Client: How does a binder grip a surface where charged glutamates sit among greasy leucine and isoleucine side chains? The target is a DUF4224 domain-containing protein from Luteibacter: MALFLTRDELVEISDRKQRAKVAAWLTANGYRFEIAADGWPRVLRAAVEAKLMPTSGKRTIQRKEPDFSAYGTSTKAA

The starting nanobody is: QVQLVETGGGLVQAGGSLRLSCATSGFTYKLYYAGWYRQAPGKERELVASISAFGRPSYADSVKGRFTISRDNAKNTISLEMNSLKPDDTAVYYCNIRDAANPYRDNWGQGTQVTVSS

The two are predicted to dock like this:
Amino acid sequence: MALFLTRDELVEISDRKQRAKVAAWLTANGYRFEIAADGWPRVLRAAVEAKLMPTSGKRTIQRKEPDFSAYGTSTKAA
Amino acid sequence: QVQLVETGGGLVQAGGSLRLSCATSGFTYKLYYAGWYRQAPGKERELVASISAFGRPSYADSVKGRFTISRDNAKNTISLEMNSLKPDDTAVYYCNIRDAANPYRDNWGQGTQVTVSS
């Protein structure tokens, strides 16, 4: 199972083909990521799921917060 | 624009089955959270079933084993198959989508009434 979004998935959600533009899009839309050695962003699947989960006023589906510290993550400002 | 159209509600006898459908449009990507919620009169809206952006289903304890959420990307639909229905399942059922490509938007359908008689 892939821990990070694939390149195809990154291109798909951002509607961008270039890695720098993908990274800029991720920053603008509040996604945390780290830049890999090939220059492409690494985004955890768990971070995508956490961002999409409902946050208010009802029964909570139990989940665990993603832990980015084990993967050396950083957040770029736009 | 994301548009949601719910169908499949109605009146059914206890022990019966219904299949709710939520037609989705306005995006071409497969990375979205979808959920079915319900609200009975005088109660808060509650999450019944969900399917993660990566296809993983989850269910409220009250419906586990009886309800099945599924997603058909070829038909752009999210379905809730409801079996062994009980009067306590009576509610307005709502479809909800959160798209990874537009993560700040929360999209809801109009709701469909499900009534389970004893």

Consultant: It has to cover nonpolar groups without stranding charges away from water. All structures and outcomes here are computed, not measured. Numbering is sequential along each chain, with no antibody scheme, and each step modifies the baseline, the best design so far.

Client: What about Ser58Asp with Ala100Pro? Ser58 in CDR2 has no lasting contact, while the Ala100 backbone in CDR3 hydrogen-bonds to target Tyr31.

Consultant: Little difference is expected, so the baseline stays. Asp58 finds no partner; Pro100 keeps the bond and meets target Ile13 and Trp25. Losses elsewhere, including binder Arg56's salt bridge to target Glu49, may offset the gains.

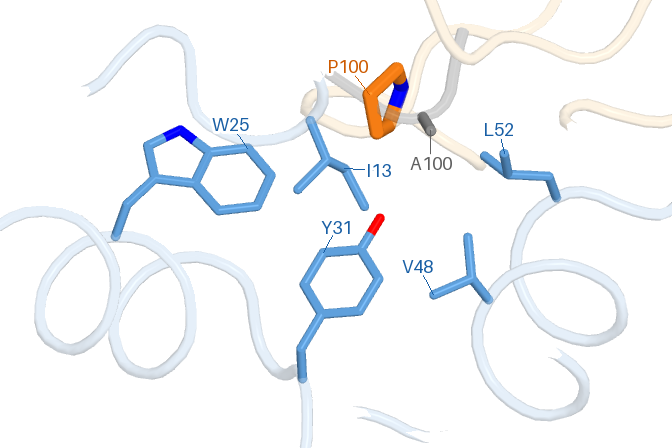
Ala100Pro is shown with the old side chain gray, the new one orange, and target residues including Ile13, Trp25 and Tyr31 blue. Each close-up shows one of several predicted models, with close polar atoms joined by dashes; the text follows the consensus of the predictions, so the two can differ.

Client: And Tyr29Ser with Lys30His in CDR1? Tyr29 rests against target Glu12, which Lys30 only grazes.

Consultant: This is expected to help greatly, and both mutations enter the baseline. Ser29 lies against target Glu12 and Ile13, while His30 hydrogen-bonds to Glu12 through backbone and side chain. Polar pairing with that acid probably contributes, though neither mutation can be credited alone.

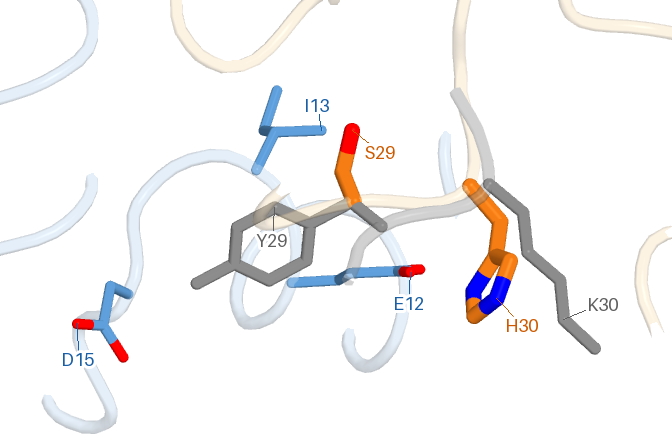
Tyr29Ser and Lys30His appear beside target Glu12, Ile13 and Asp15.

Client: Phe54Gly with Arg98His? Phe54 in CDR2 covers target Leu5, Arg45, Val48 and Glu49. Arg98 in CDR3 hydrogen-bonds to the target backbone at Leu52 and Met53.

Consultant: The pair is expected to hurt badly and is dropped. No reliable bound arrangement emerges. Removing the ring and shortening the hydrogen-bond donor plausibly weakens two supports at once.

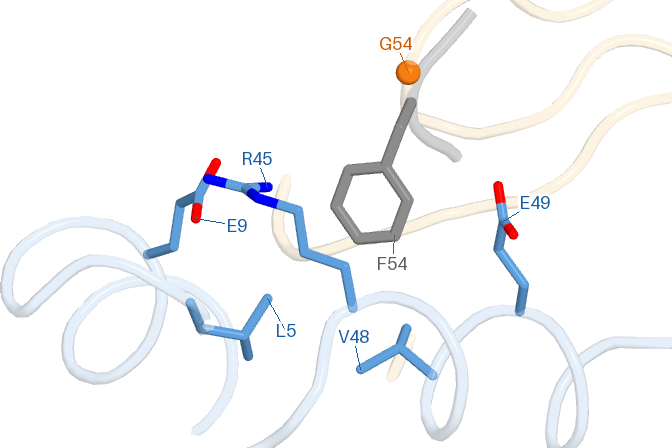
Phe54Gly is overlaid on the earlier pose near target Leu5, Arg45, Val48 and Glu49.

Client: Ser29Thr with Leu31Ser? In CDR1, Ser29 contacts target Glu12 and Ile13, and Leu31 contacts Glu9 and Ile13.

Consultant: Expect these to hurt severely; neither stays. The binder's placement becomes uncertain. Serine probably cannot replace leucine's nonpolar surface, although threonine may share the blame.

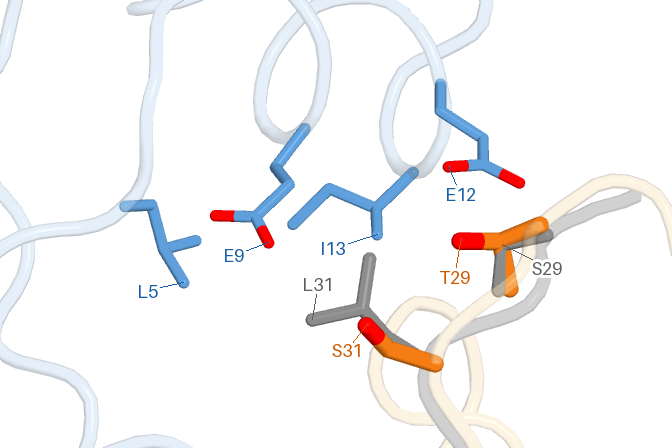
Leu31Ser and Ser29Thr are drawn with target Leu5, Glu9, Glu12 and Ile13.

Client: How about Ala53Pro with Tyr104Asp? Ala53 in CDR2 brushes target Leu52. Tyr104 in CDR3 hydrogen-bonds to target Lys51 and the Asn29 backbone.

Consultant: They are expected to help, and both carry forward. Pro53 makes only glancing contact and Asp104 nothing steady, but the binder shifts, bringing its Tyr33 against target Glu49 and Met53. That reseating, or a loop stiffened by proline, may outweigh the lost bonds.

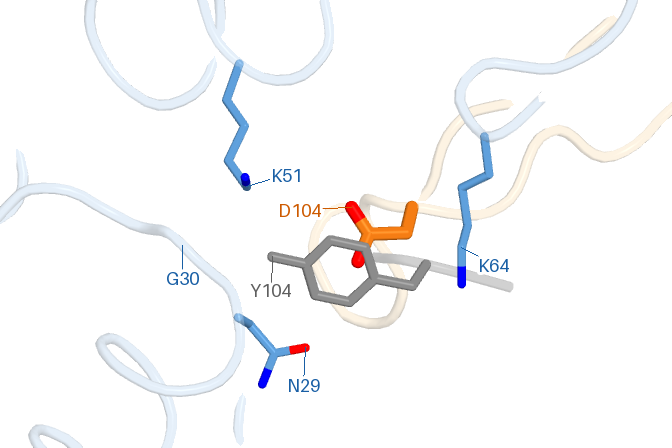
Tyr104Asp is shown near target Asn29, Gly30 and Lys51.

Client: Tyr33Phe with Asp106Gly? Tyr33 in CDR1 spans target Glu49, Leu52, Met53 and Pro54; Asp106 in CDR3 skims Arg63.

Consultant: This step is expected to hurt greatly, so the baseline holds. The binder moves, Phe33 keeps those contacts except Glu49, and Gly106 has no stable partner. The tyrosine hydroxyl may matter, or glycine may loosen CDR3.

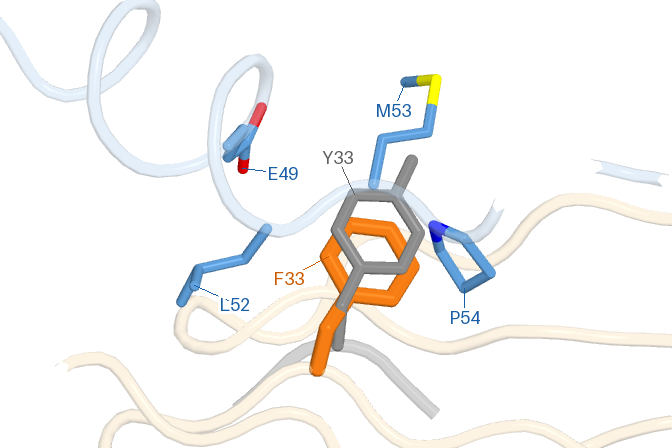
Tyr33Phe appears with target Glu49, Leu52, Met53 and Pro54.

Client: His30Arg with Ala100Phe? The His30 backbone bonds to target Glu12, and Ala100 sits against target Ile13 while bonding to Tyr31.

Consultant: Together they are expected to hurt badly and are discarded. With no dependable model of the complex, crowding by the phenyl ring is only a guess.

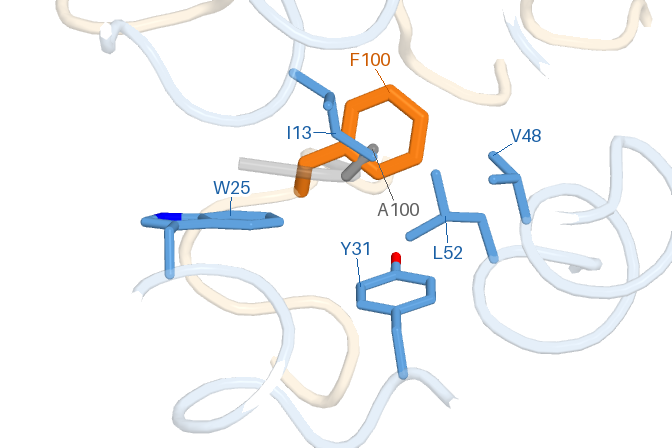
Ala100Phe is drawn among target Ile13, Trp25, Tyr31 and Leu52.

Client: What of Pro57Thr with Ala100Pro? Pro57 in CDR2 has no persistent contact; Ala100 still meets target Ile13 and Tyr31.

Consultant: The combination is expected to hurt greatly and is left behind. Pro100 adds target Leu52, but the binder shifts: its Ser29 and Ala101 lose target Ile13, and its Tyr33 loses Glu49. Ala100Pro was in a neutral pair earlier, so Pro57Thr or the changed baseline may be responsible.

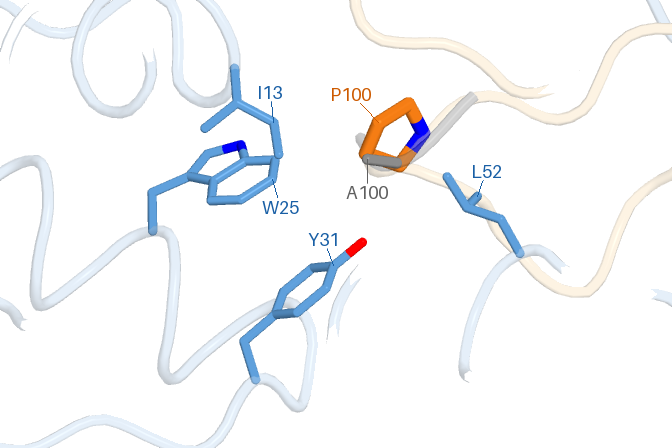
Ala100Pro is shown near target Ile13, Trp25, Tyr31 and Leu52, with the old binder overlaid on the new pose.

Client: Asp99Ser alone? This CDR3 aspartate hardly reaches target Leu52.

Consultant: It is expected to help and joins the baseline. Serine touches Leu52 just as lightly, and binder Ser29 and Arg98 lose some contact, so the contacts do not explain the gain.

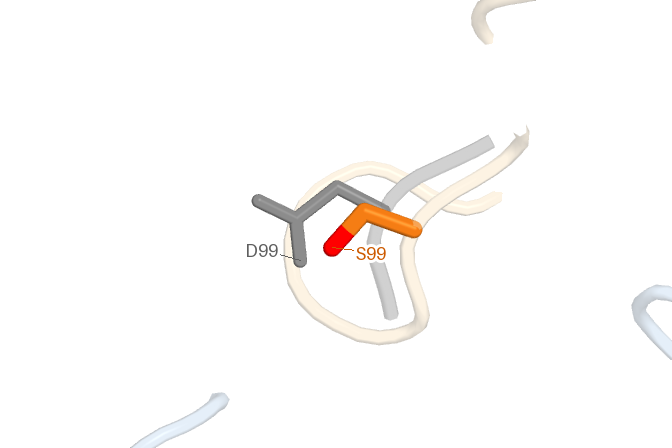
Asp99Ser is shown with no target residue close enough to draw.

Client: Leu31Tyr? The leucine now nestles among target Leu5, Glu9 and Ile13.

Consultant: By itself this is expected to hurt severely, so leucine stays. No trustworthy placement results. Alongside the serine result, this suggests a spot suited to a medium-sized nonpolar side chain.

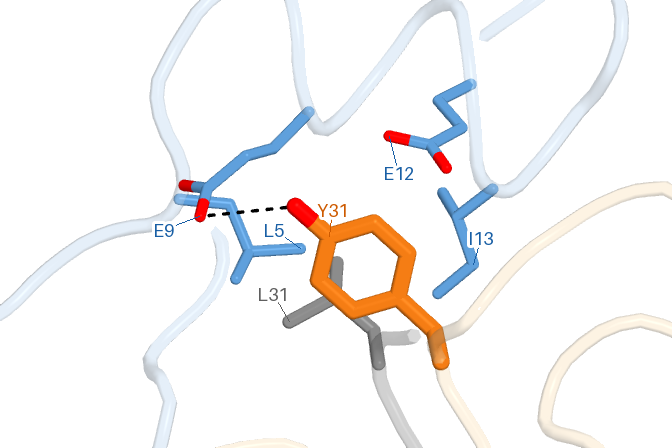
Leu31Tyr appears beside target Leu5, Glu9, Glu12 and Ile13.

Client: Ser29Gly with Phe54Tyr? Ser29 touches target Glu12, and Phe54 lies on Leu5, Arg45 and Glu49.

Consultant: The expected effect is neutral, and neither is adopted. The Gly29 backbone bonds to target Glu12. Tyr54 trades target Leu5 for Met1 and bonds to the Arg45 backbone, but binder Ser52 loses its bond to target Glu49, perhaps cancelling the benefit.

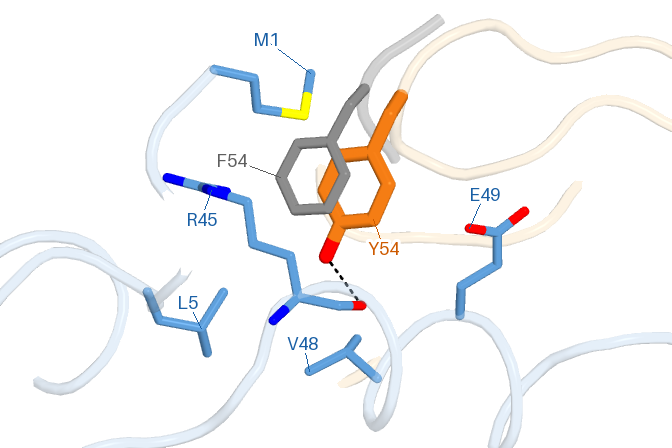
Phe54Tyr is drawn with target Met1, Leu5, Arg45 and Glu49.

Client: Ser99Asp with Pro103Ala? In CDR3, Ser99 grazes target Leu52, and Pro103 leans on target Tyr31 and Lys51.

Consultant: These are expected to hurt greatly and are set aside. The binder shifts, Ala103 retains only Lys51, and binder Ala100 leaves target Ile13. Proline probably braces the loop, though restoring Asp99 also undoes an earlier gain.

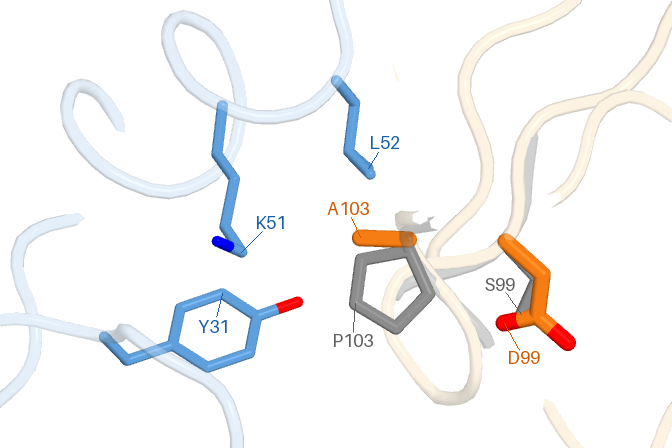
Pro103Ala and Ser99Asp appear near target Tyr31, Lys51 and Leu52, with the old binder overlaid on the new pose.

Client: Phe54Val with Ser99Leu? Phe54 covers target Leu5, Arg45 and Glu49, while Ser99 just reaches Leu52.

Consultant: No real change is expected, and the baseline stands. In a shifted complex, Val54 contacts only target Met1 and Leu99 remains peripheral. The ring therefore seems replaceable, unless leucine compensates.

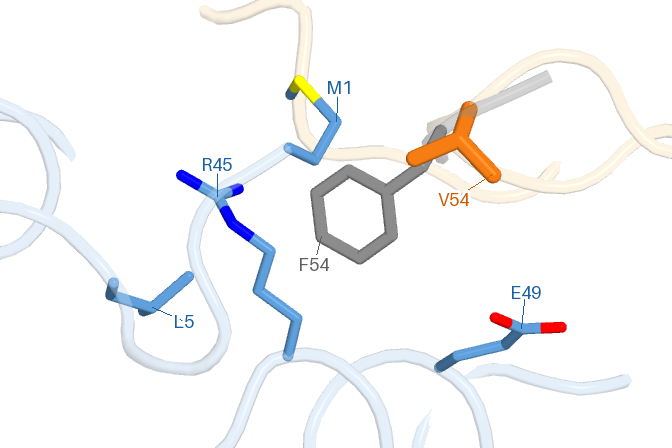
Phe54Val is shown with target Met1, Leu5, Arg45 and Glu49.

Client: Ser29Ala with Tyr32Asp? In CDR1, Ser29 rests on target Glu12 and Tyr32 brushes Leu52.

Consultant: The pair is expected to hurt, though less drastically than earlier setbacks, and is not kept. Ala29 scarcely reaches Glu12, and Asp32 holds no contact. Tyr32 may support the loop's shape.

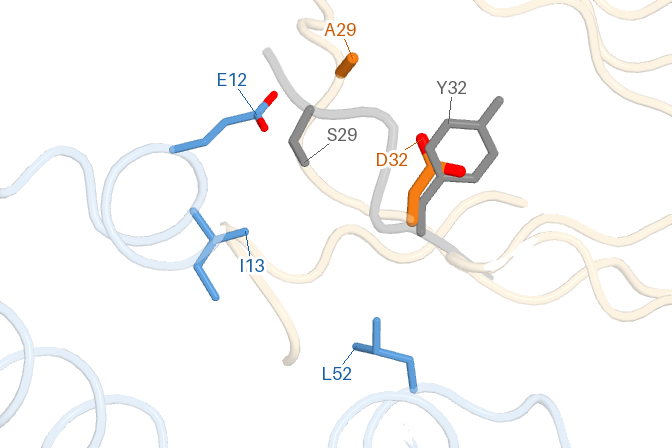
Ser29Ala and Tyr32Asp are drawn near target Glu12, Ile13 and Leu52.

Client: Ala100Lys? Alanine sits against target Ile13, its backbone bonded to target Tyr31.

Consultant: Lysine is expected to hurt badly, so alanine remains. It gains a salt bridge to target Asp15, a bond to the Ile13 backbone and contact with Trp25. However, the binder shifts, the Tyr31 bond disappears, and binder Ala101 and Pro103 lose their packing. The long side chain apparently unseats its neighbors.

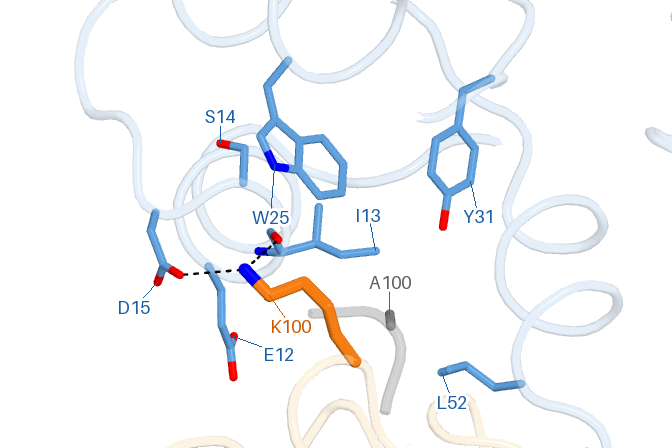
Ala100Lys appears among target Ile13, Asp15, Trp25 and Tyr31.

Client: His30Ser with Ser99Asp? His30 by now only skims target Glu12, as Ser99 does Leu52.

Consultant: This is expected neither to help nor to hurt, leaving the baseline unchanged. The binder moves, and Ser30 bonds to target Glu12 through backbone and side chain, possibly balancing the cost of Asp99.

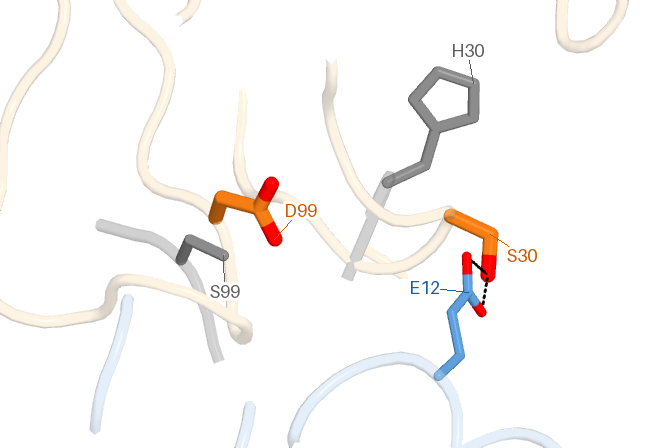
His30Ser and Ser99Asp are shown with target Glu12.

Client: Which design comes out best?

Consultant: The one carrying Tyr29Ser, Lys30His, Ala53Pro, Asp99Ser and Tyr104Asp. It is predicted to be far better than the start, with a confidently modelled interface: QVQLVETGGGLVQAGGSLRLSCATSGFTSHLYYAGWYRQAPGKERELVASISPFGRPSYADSVKGRFTISRDNAKNTISLEMNSLKPDDTAVYYCNIRSAANPDRDNWGQGTQVTVSS

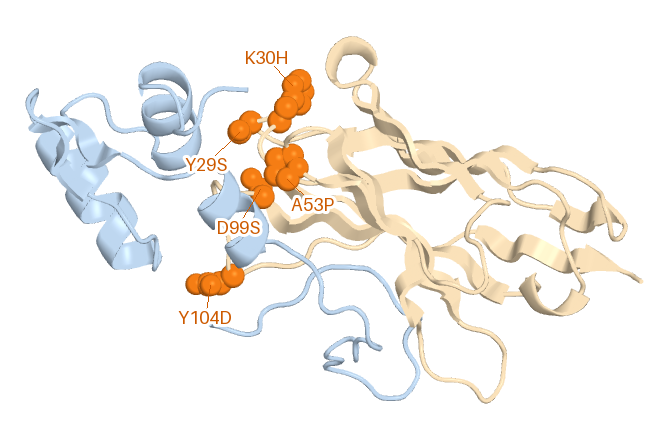
The whole complex shows the target pale blue, the binder pale orange, and side chains differing from the start as orange spheres.

Client: So what does this target want from a binder?

Consultant: The predictions favor closely fitted nonpolar contacts with polar partners for the acids. Binder Leu31 fits target Leu5, Glu9 and Ile13, while binder Tyr33 spans Glu49 and Leu52 through Pro54. Binder Ser52 and Arg56 give target Glu49 a hydrogen bond and a salt bridge. In CDR3, Arg98 meets target Leu52, small Ala100 and Ala101 cover Ile13, and Pro103 rests on target Tyr31 and Lys51.

They also favor a small residue at binder position 29, a polar one at 30 and serine over aspartate at 99. Position 54 appears to accept phenylalanine, tyrosine or valine, though that evidence comes from paired mutations. The clearest things to avoid are tyrosine at 31 and lysine at 100. Paired results also caution against serine at 31, glycine at 54, phenylalanine at 100, and replacing Tyr33, Arg98 or Pro103. Extra contacts at one position are not favored when they dislodge the packing around it.